# Shaping a minibinder for a viral DUF5872 protein

The target is a DUF5872 domain-containing protein from a viral metagenome, possibly just one domain of it: MATRKQILRTYKSWRRNNPTTHQRTLQLKRCGKKCFLGSKKSFPICNAGSCKRSKGGIMSAYIRAREMTRRARDRTIEKHRAPYYYVIAKKAKTLLKRLFSSSRKTRKSRT

The starting design is a 66-residue minibinder: SERRRRERRELRDIAEIGAEMAARSSDPSFRRRMRRVYRALRRGDFSDRTVRRLFALMRRLMPGLF

The site is largely helical, with a hydrophobic patch around target L8, Y11, M59 and I63 bordered by arginines and lysines. The binder meets it with helix 1, helix 3 and a tail loop. All structures and binding effects here come from computation, not measurement.

Each design is compared with the template, the best design so far. Mutations are always in the binder, and target residues are marked as such.

## Helix 2 and the end of helix 1

Is the R42->E design predicted to outperform the template at binding? No, they perform alike. R42, on helix 2, has no lasting contact with the target. The mutant cannot be placed reliably, so the tie says little, and R42 stays.

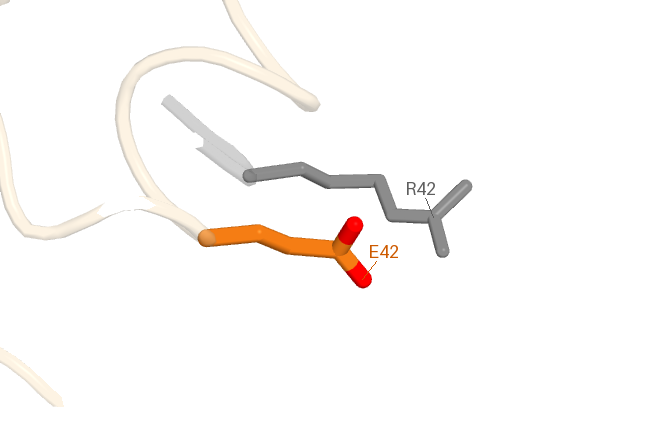
R42->E has no target residue near enough to draw; close-ups show old side chains in gray, new ones in orange and target residues in blue. Only one of the repeated predictions is pictured each time, with dashes for its possible hydrogen bonds; the text goes by what most predictions agree on, which may be fewer bonds.

What's the predicted effect of M21->Q? Likely a loss in binding. M21, on helix 1, rests against target L8 and Y11. A polar amide probably suits that greasy surface less well, though the mutant's pose is uncertain.

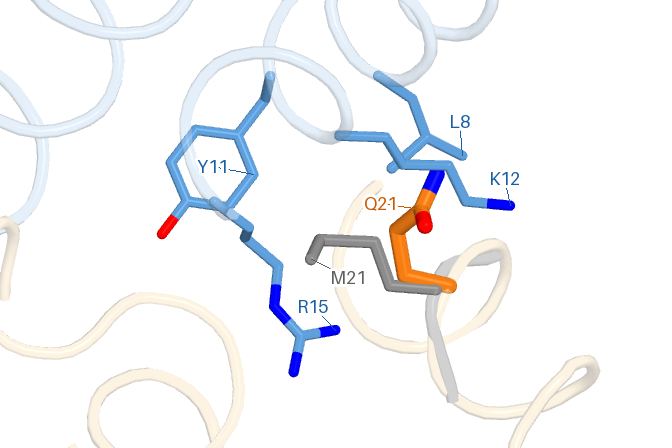
M21->Q, laid onto the template's pose, with target L8, Y11, K12 and R15.

Is E20->M with F66->M expected to enhance or reduce affinity? It is expected to enhance it greatly, and this design becomes the template. On helix 1, E20 lies against target K5, whereas M20 meets target R4 and I7. In the tail, M66 keeps phenylalanine's contacts with target F43 and R64 and adds target M68. Both may improve nonpolar packing, but neither can be credited alone.

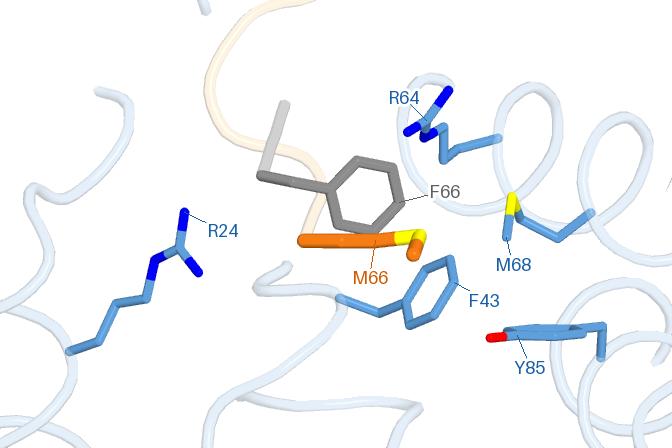
F66->M with target R24, F43, R64, M68 and Y85.

## The start of helix 1 and the tail's tip

Should E10->Q with M66->A outperform the template? No, it is predicted to bind far worse. E10 forms salt bridges with target R66 and K93 and a hydrogen bond to target Y62. Glutamine lacks the charge for those bridges, and alanine lacks methionine's reach toward target F43 and M68. With two mutations and no dependable pose, the cause stays open.

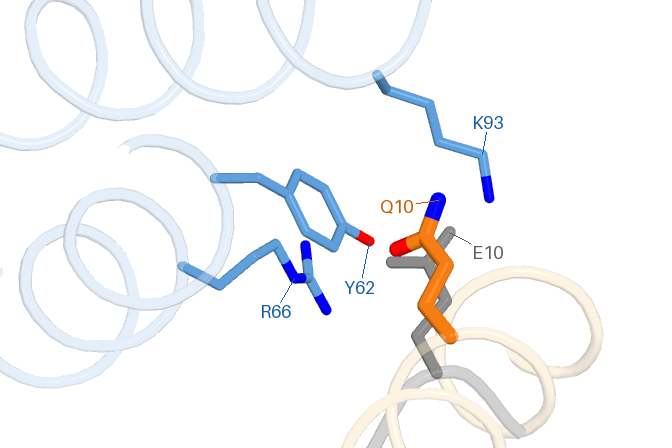
E10->Q with target Y62, R66 and K93.

What's the likely effect of R3->D with M66->L? A predicted loss in binding. D3 removes a positive charge near target R73 without finding a steady partner, and binder E7 gains a salt bridge to target R70. However, L66 loses target F43 and M68 and only grazes target R24 and R64. The lost packing may outweigh the improved charge pairing.

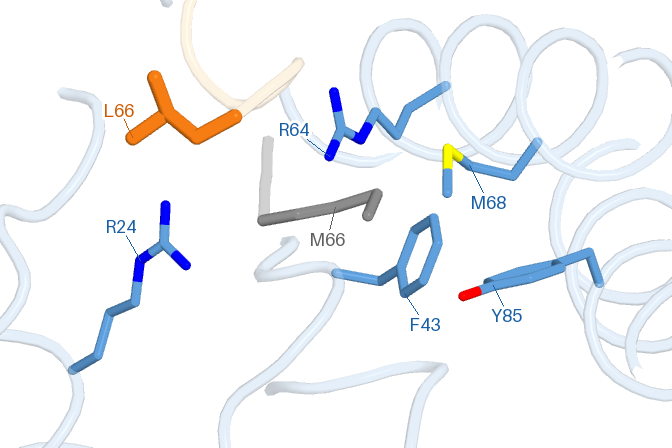
M66->L with target R24, F43, R64 and M68.

## Helices 1 and 3 along the target's charged stretch

Is R52->I expected to raise or lower affinity? It is expected to lower it sharply. R52, on helix 3, only brushes target D74, while isoleucine sits against target R70, R71 and D74. Meanwhile, binder I17 loses target M59. New contacts need not help: a hydrocarbon is probably a poor partner for these charged residues.

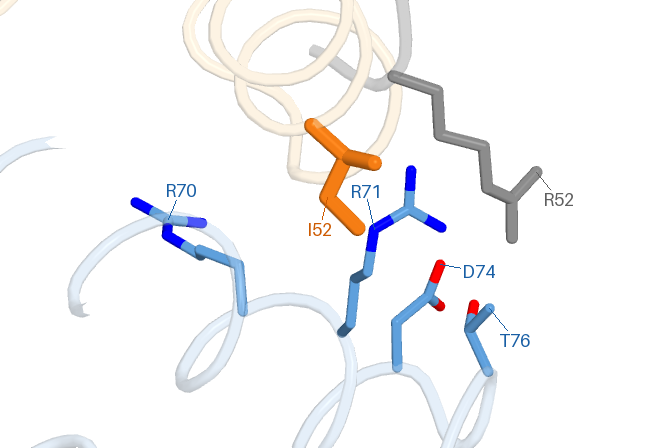
R52->I with target R70, R71, D74 and T76.

Does I14->R beat the template in predicted binding? No, it falls far short. I14, on helix 1, nestles among target Y62, I63 and R66. A long, positive side chain could crowd that spot and repel the target's arginine, though no reliable pose confirms this.

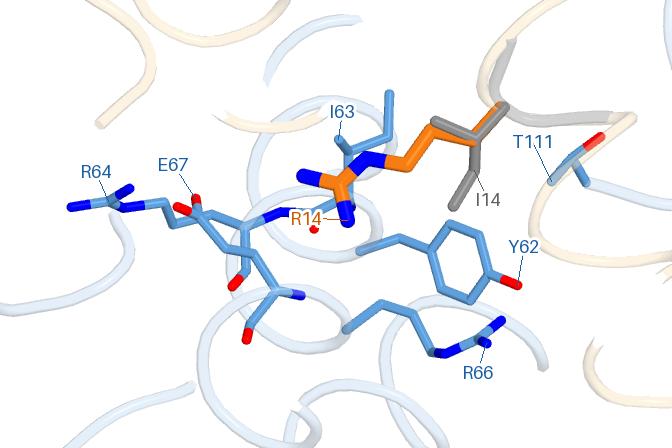
I14->R, laid onto the template's pose, with target Y62, I63 and R66.

What is R59->Y likely to do? It is predicted to cause a large loss in binding. R59, on helix 3, lies along target R64 and E67 and forms a salt bridge with the latter. Tyrosine keeps only target R64. The bridge seems worth more than relief from nearby target R64 and R71 charges, or the backbone hydrogen bond that binder M66 gains to target R24.

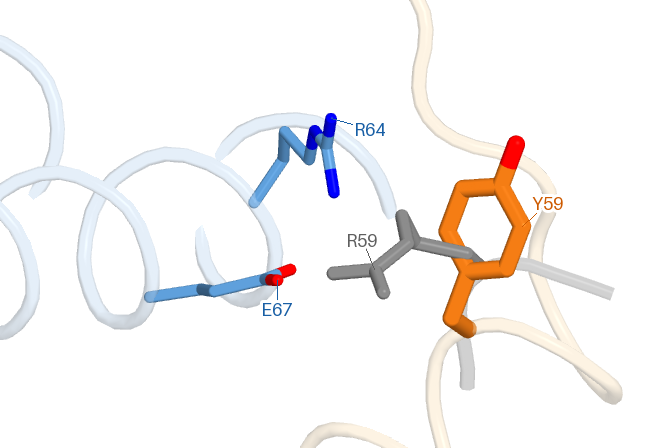
R59->Y with target R64 and E67.

Is R60->Q expected to enhance or reduce affinity? It is expected to do neither. Both side chains merely skim target R15 from helix 3, so there is little to lose or gain. The template keeps R60.

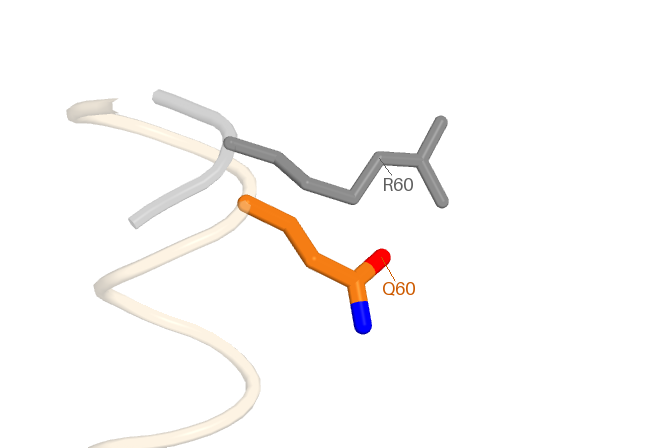
R60->Q, with no target residue close enough to draw.

## The tail loop

Is L65->F predicted to outperform the template? No, it underperforms. Leucine touches target S60 and R64, while phenylalanine retains only the arginine. Binder E10 and I14 also lose their packing against target R66, suggesting that the larger ring shifts the binder's seating.

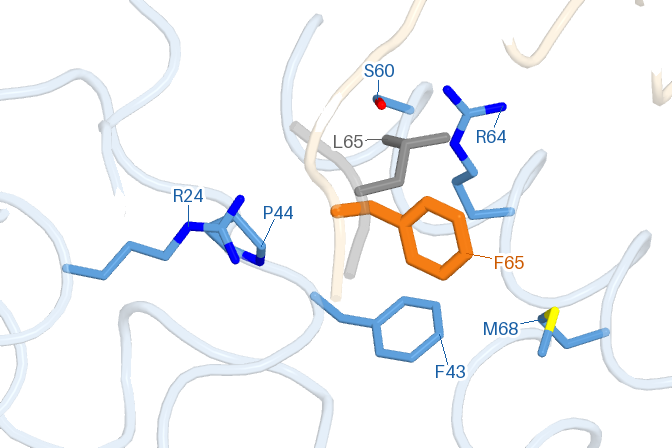
L65->F with target F43, P44, S60 and R64.

What's the predicted effect of M62->Q? Likely a loss in binding. Methionine contacts target Y11 and S60, but glutamine holds only the serine, probably because an amide suits the aromatic ring less well. Elsewhere, binder R52 gains a salt bridge to target D74, while binder E10 loses its hydrogen bond to target Y62.

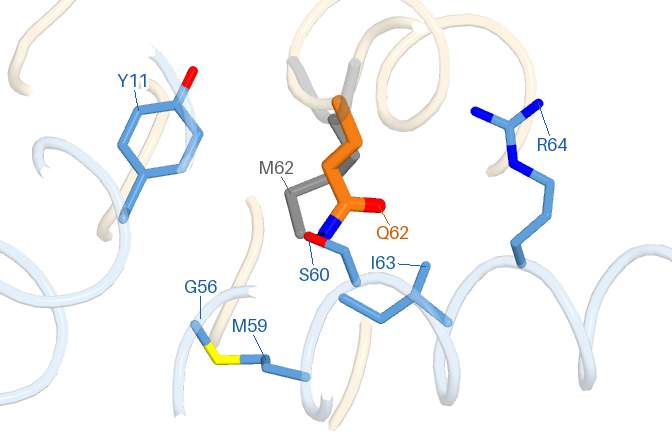
M62->Q with target Y11, M59, S60 and I63.

Should R9->E with M66->W strengthen or weaken binding? It is expected to weaken it. On helix 1, R9 has no steady partner and E9 scarcely reaches target R104. W66 keeps target R64 but loses target F43 and M68. This echoes leucine and hints that flexible methionine fits better, although position 66 has not been changed alone.

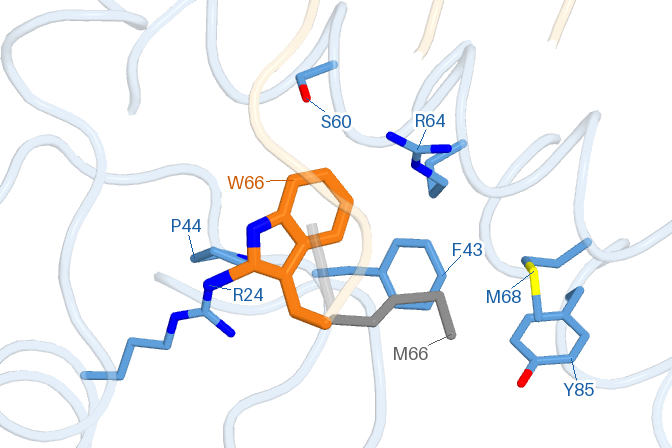
M66->W with target F43, R64, M68 and Y85.

## The binding face of helix 1

Is I17->F predicted to bind better than the template? Yes, it outperforms, and becomes the new template. Isoleucine touches target I7 and M59. Phenylalanine keeps both and adds target L8, Y11 and I63, apparently covering the hydrophobic patch more fully. Binder E16 also gains a salt bridge to target R4 and binder P63 meets target W14, though binder M20 loses target I7.

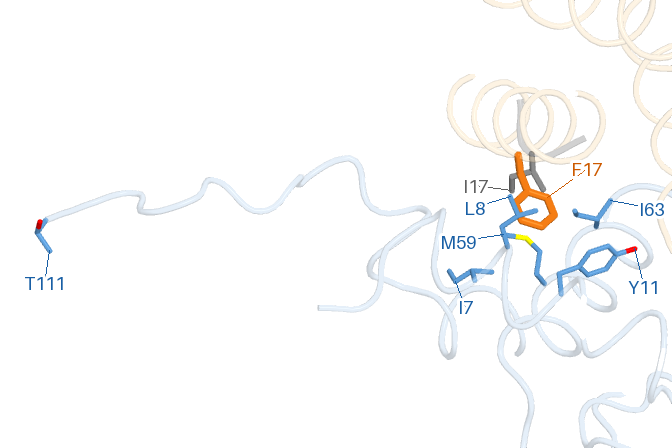
I17->F with target I7, L8, Y11, M59 and I63.

What's the predicted result of M21->H? Likely a large loss in binding. Histidine contacts target L8 and Y11 just as methionine does, so the contacts do not explain the drop. Taken with glutamine, it suggests that this position favors a nonpolar side chain.

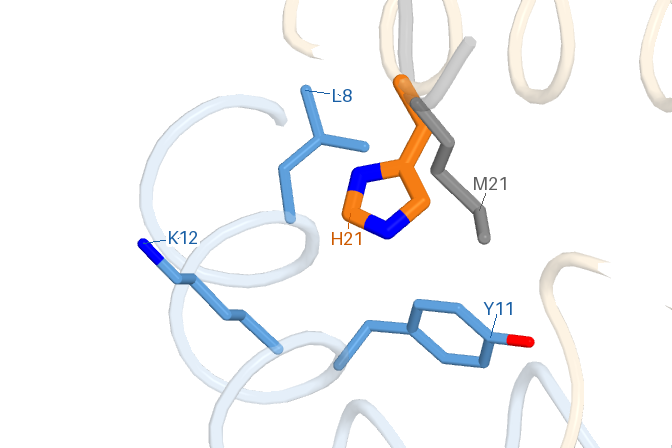
M21->H with target L8, Y11 and K12.

Is I14->L expected to enhance or reduce affinity? It is expected to reduce it greatly. Leucine keeps target I63 but gives up target Y62 and R66. Binder F17, M20 and P63 lose target I63, L8 and W14 respectively, though binder M62 gains target M59. Since leucine and isoleucine are isomers, shape appears to matter here alongside hydrophobicity.

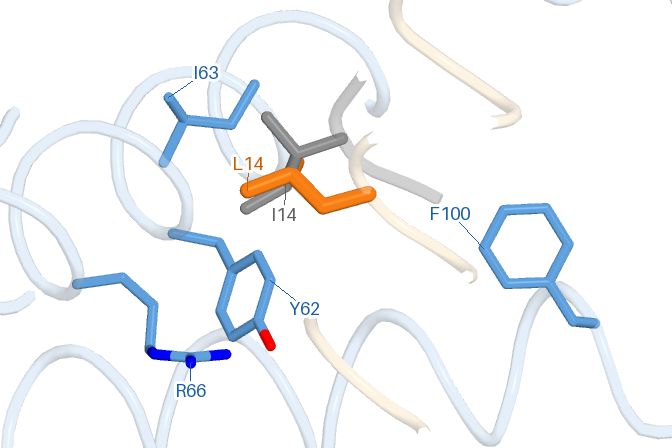
I14->L with target Y62, I63, R66 and F100.

Does E10->P outperform the template in modelled binding? No, it does far worse. Proline cannot replace glutamate's salt bridges to target R66 and K93 or its hydrogen bond to target Y62, and it tends to break helices. Either problem could contribute, but the mutant's placement is uncertain.

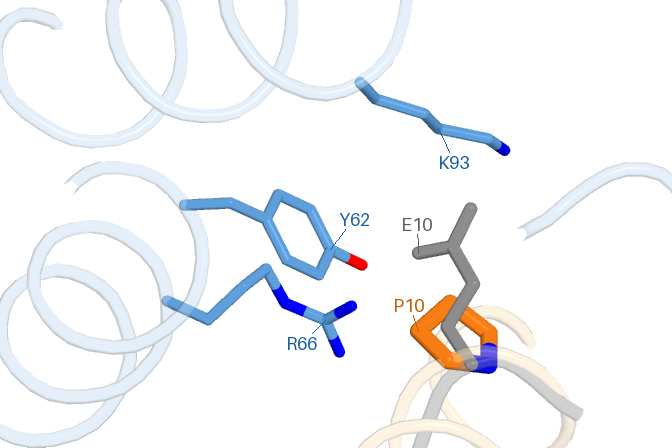
E10->P, laid onto the template's pose, with target Y62, R66 and K93.

## The flanks of helix 3

What's the predicted effect of R60->E? Likely a gain in binding, and the mutation joins the template. R60 grazes target R15, while E60 has no steady contact. Nearby, binder M62 gains target W14 and R15 and a backbone hydrogen bond to target R64. Hydrogen bonds are lost from binder L61 and M62 to target Y11, and from binder E10 to target Y62. Because neutral glutamine makes no difference on an earlier template, the negative charge itself may help near this basic surface.

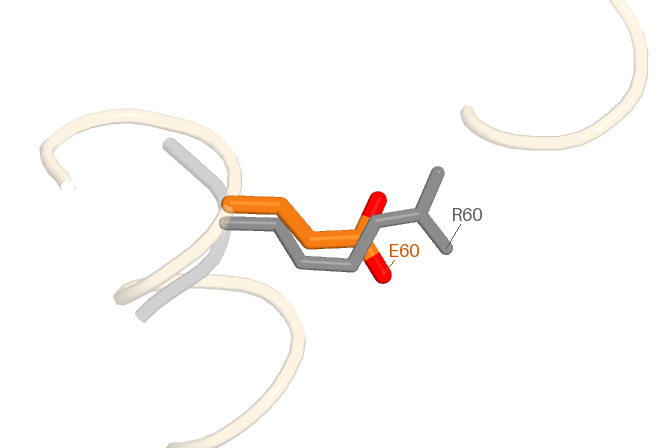
R60->E, with no target residue within drawing range.

Is D48->E expected to raise or lower affinity? Neither, by prediction, so D48 stays. Glutamate loses aspartate's salt bridge to target R70 and remains near the like charge of target D74, while binder R3 approaches target R73. The contacts do not explain why this carries no clear cost.

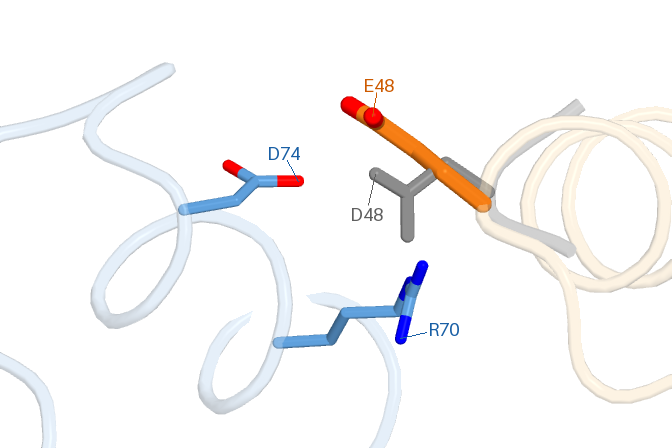
D48->E with target R70 and D74.

## The whole interface

The best design carries I17->F, E20->M, R60->E and F66->M. It is predicted to bind far better than the starting design, with a confidently modelled interface.

Its sequence is: SERRRRERRELRDIAEFGAMMAARSSDPSFRRRMRRVYRALRRGDFSDRTVRRLFALMRELMPGLM

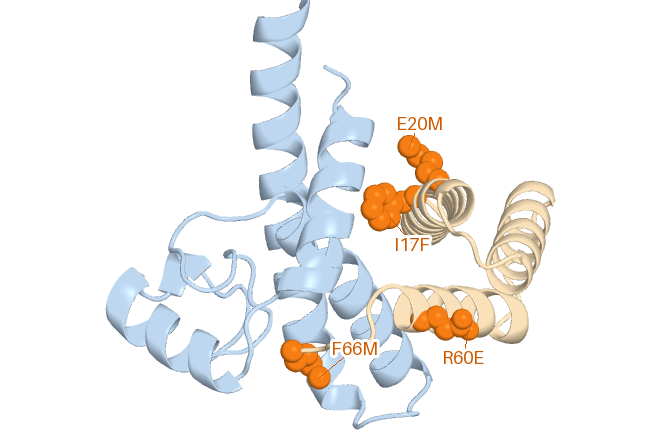
The final complex, with the target in pale blue, the binder in pale orange and side chains that differ from the start as orange spheres.

The predictions favor a hydrophobic face on helix 1: isoleucine at 14 against target Y62, I63 and R66, phenylalanine at 17 across the central patch, and methionine at 21 on target L8 and Y11. In the tail, they favor methionine at 62 and leucine at 65. Methionines at 20 and 66 help as a pair, with the latter reaching target F43 and M68. Binder V51, F55 and M58 also line the interface but are untested.

Around this core, the predictions favor well-placed charges: glutamate at 10 for target R66 and K93, arginine at 59 for target E67, and glutamate at 60. They argue against polar replacements at 14, 21 and 62, proline at 10, isoleucine at 52, and a ring in place of R59 or L65. Even a swap as mild as leucine at 14 is predicted to be costly, so each side chain should match its spot in shape as well as chemistry.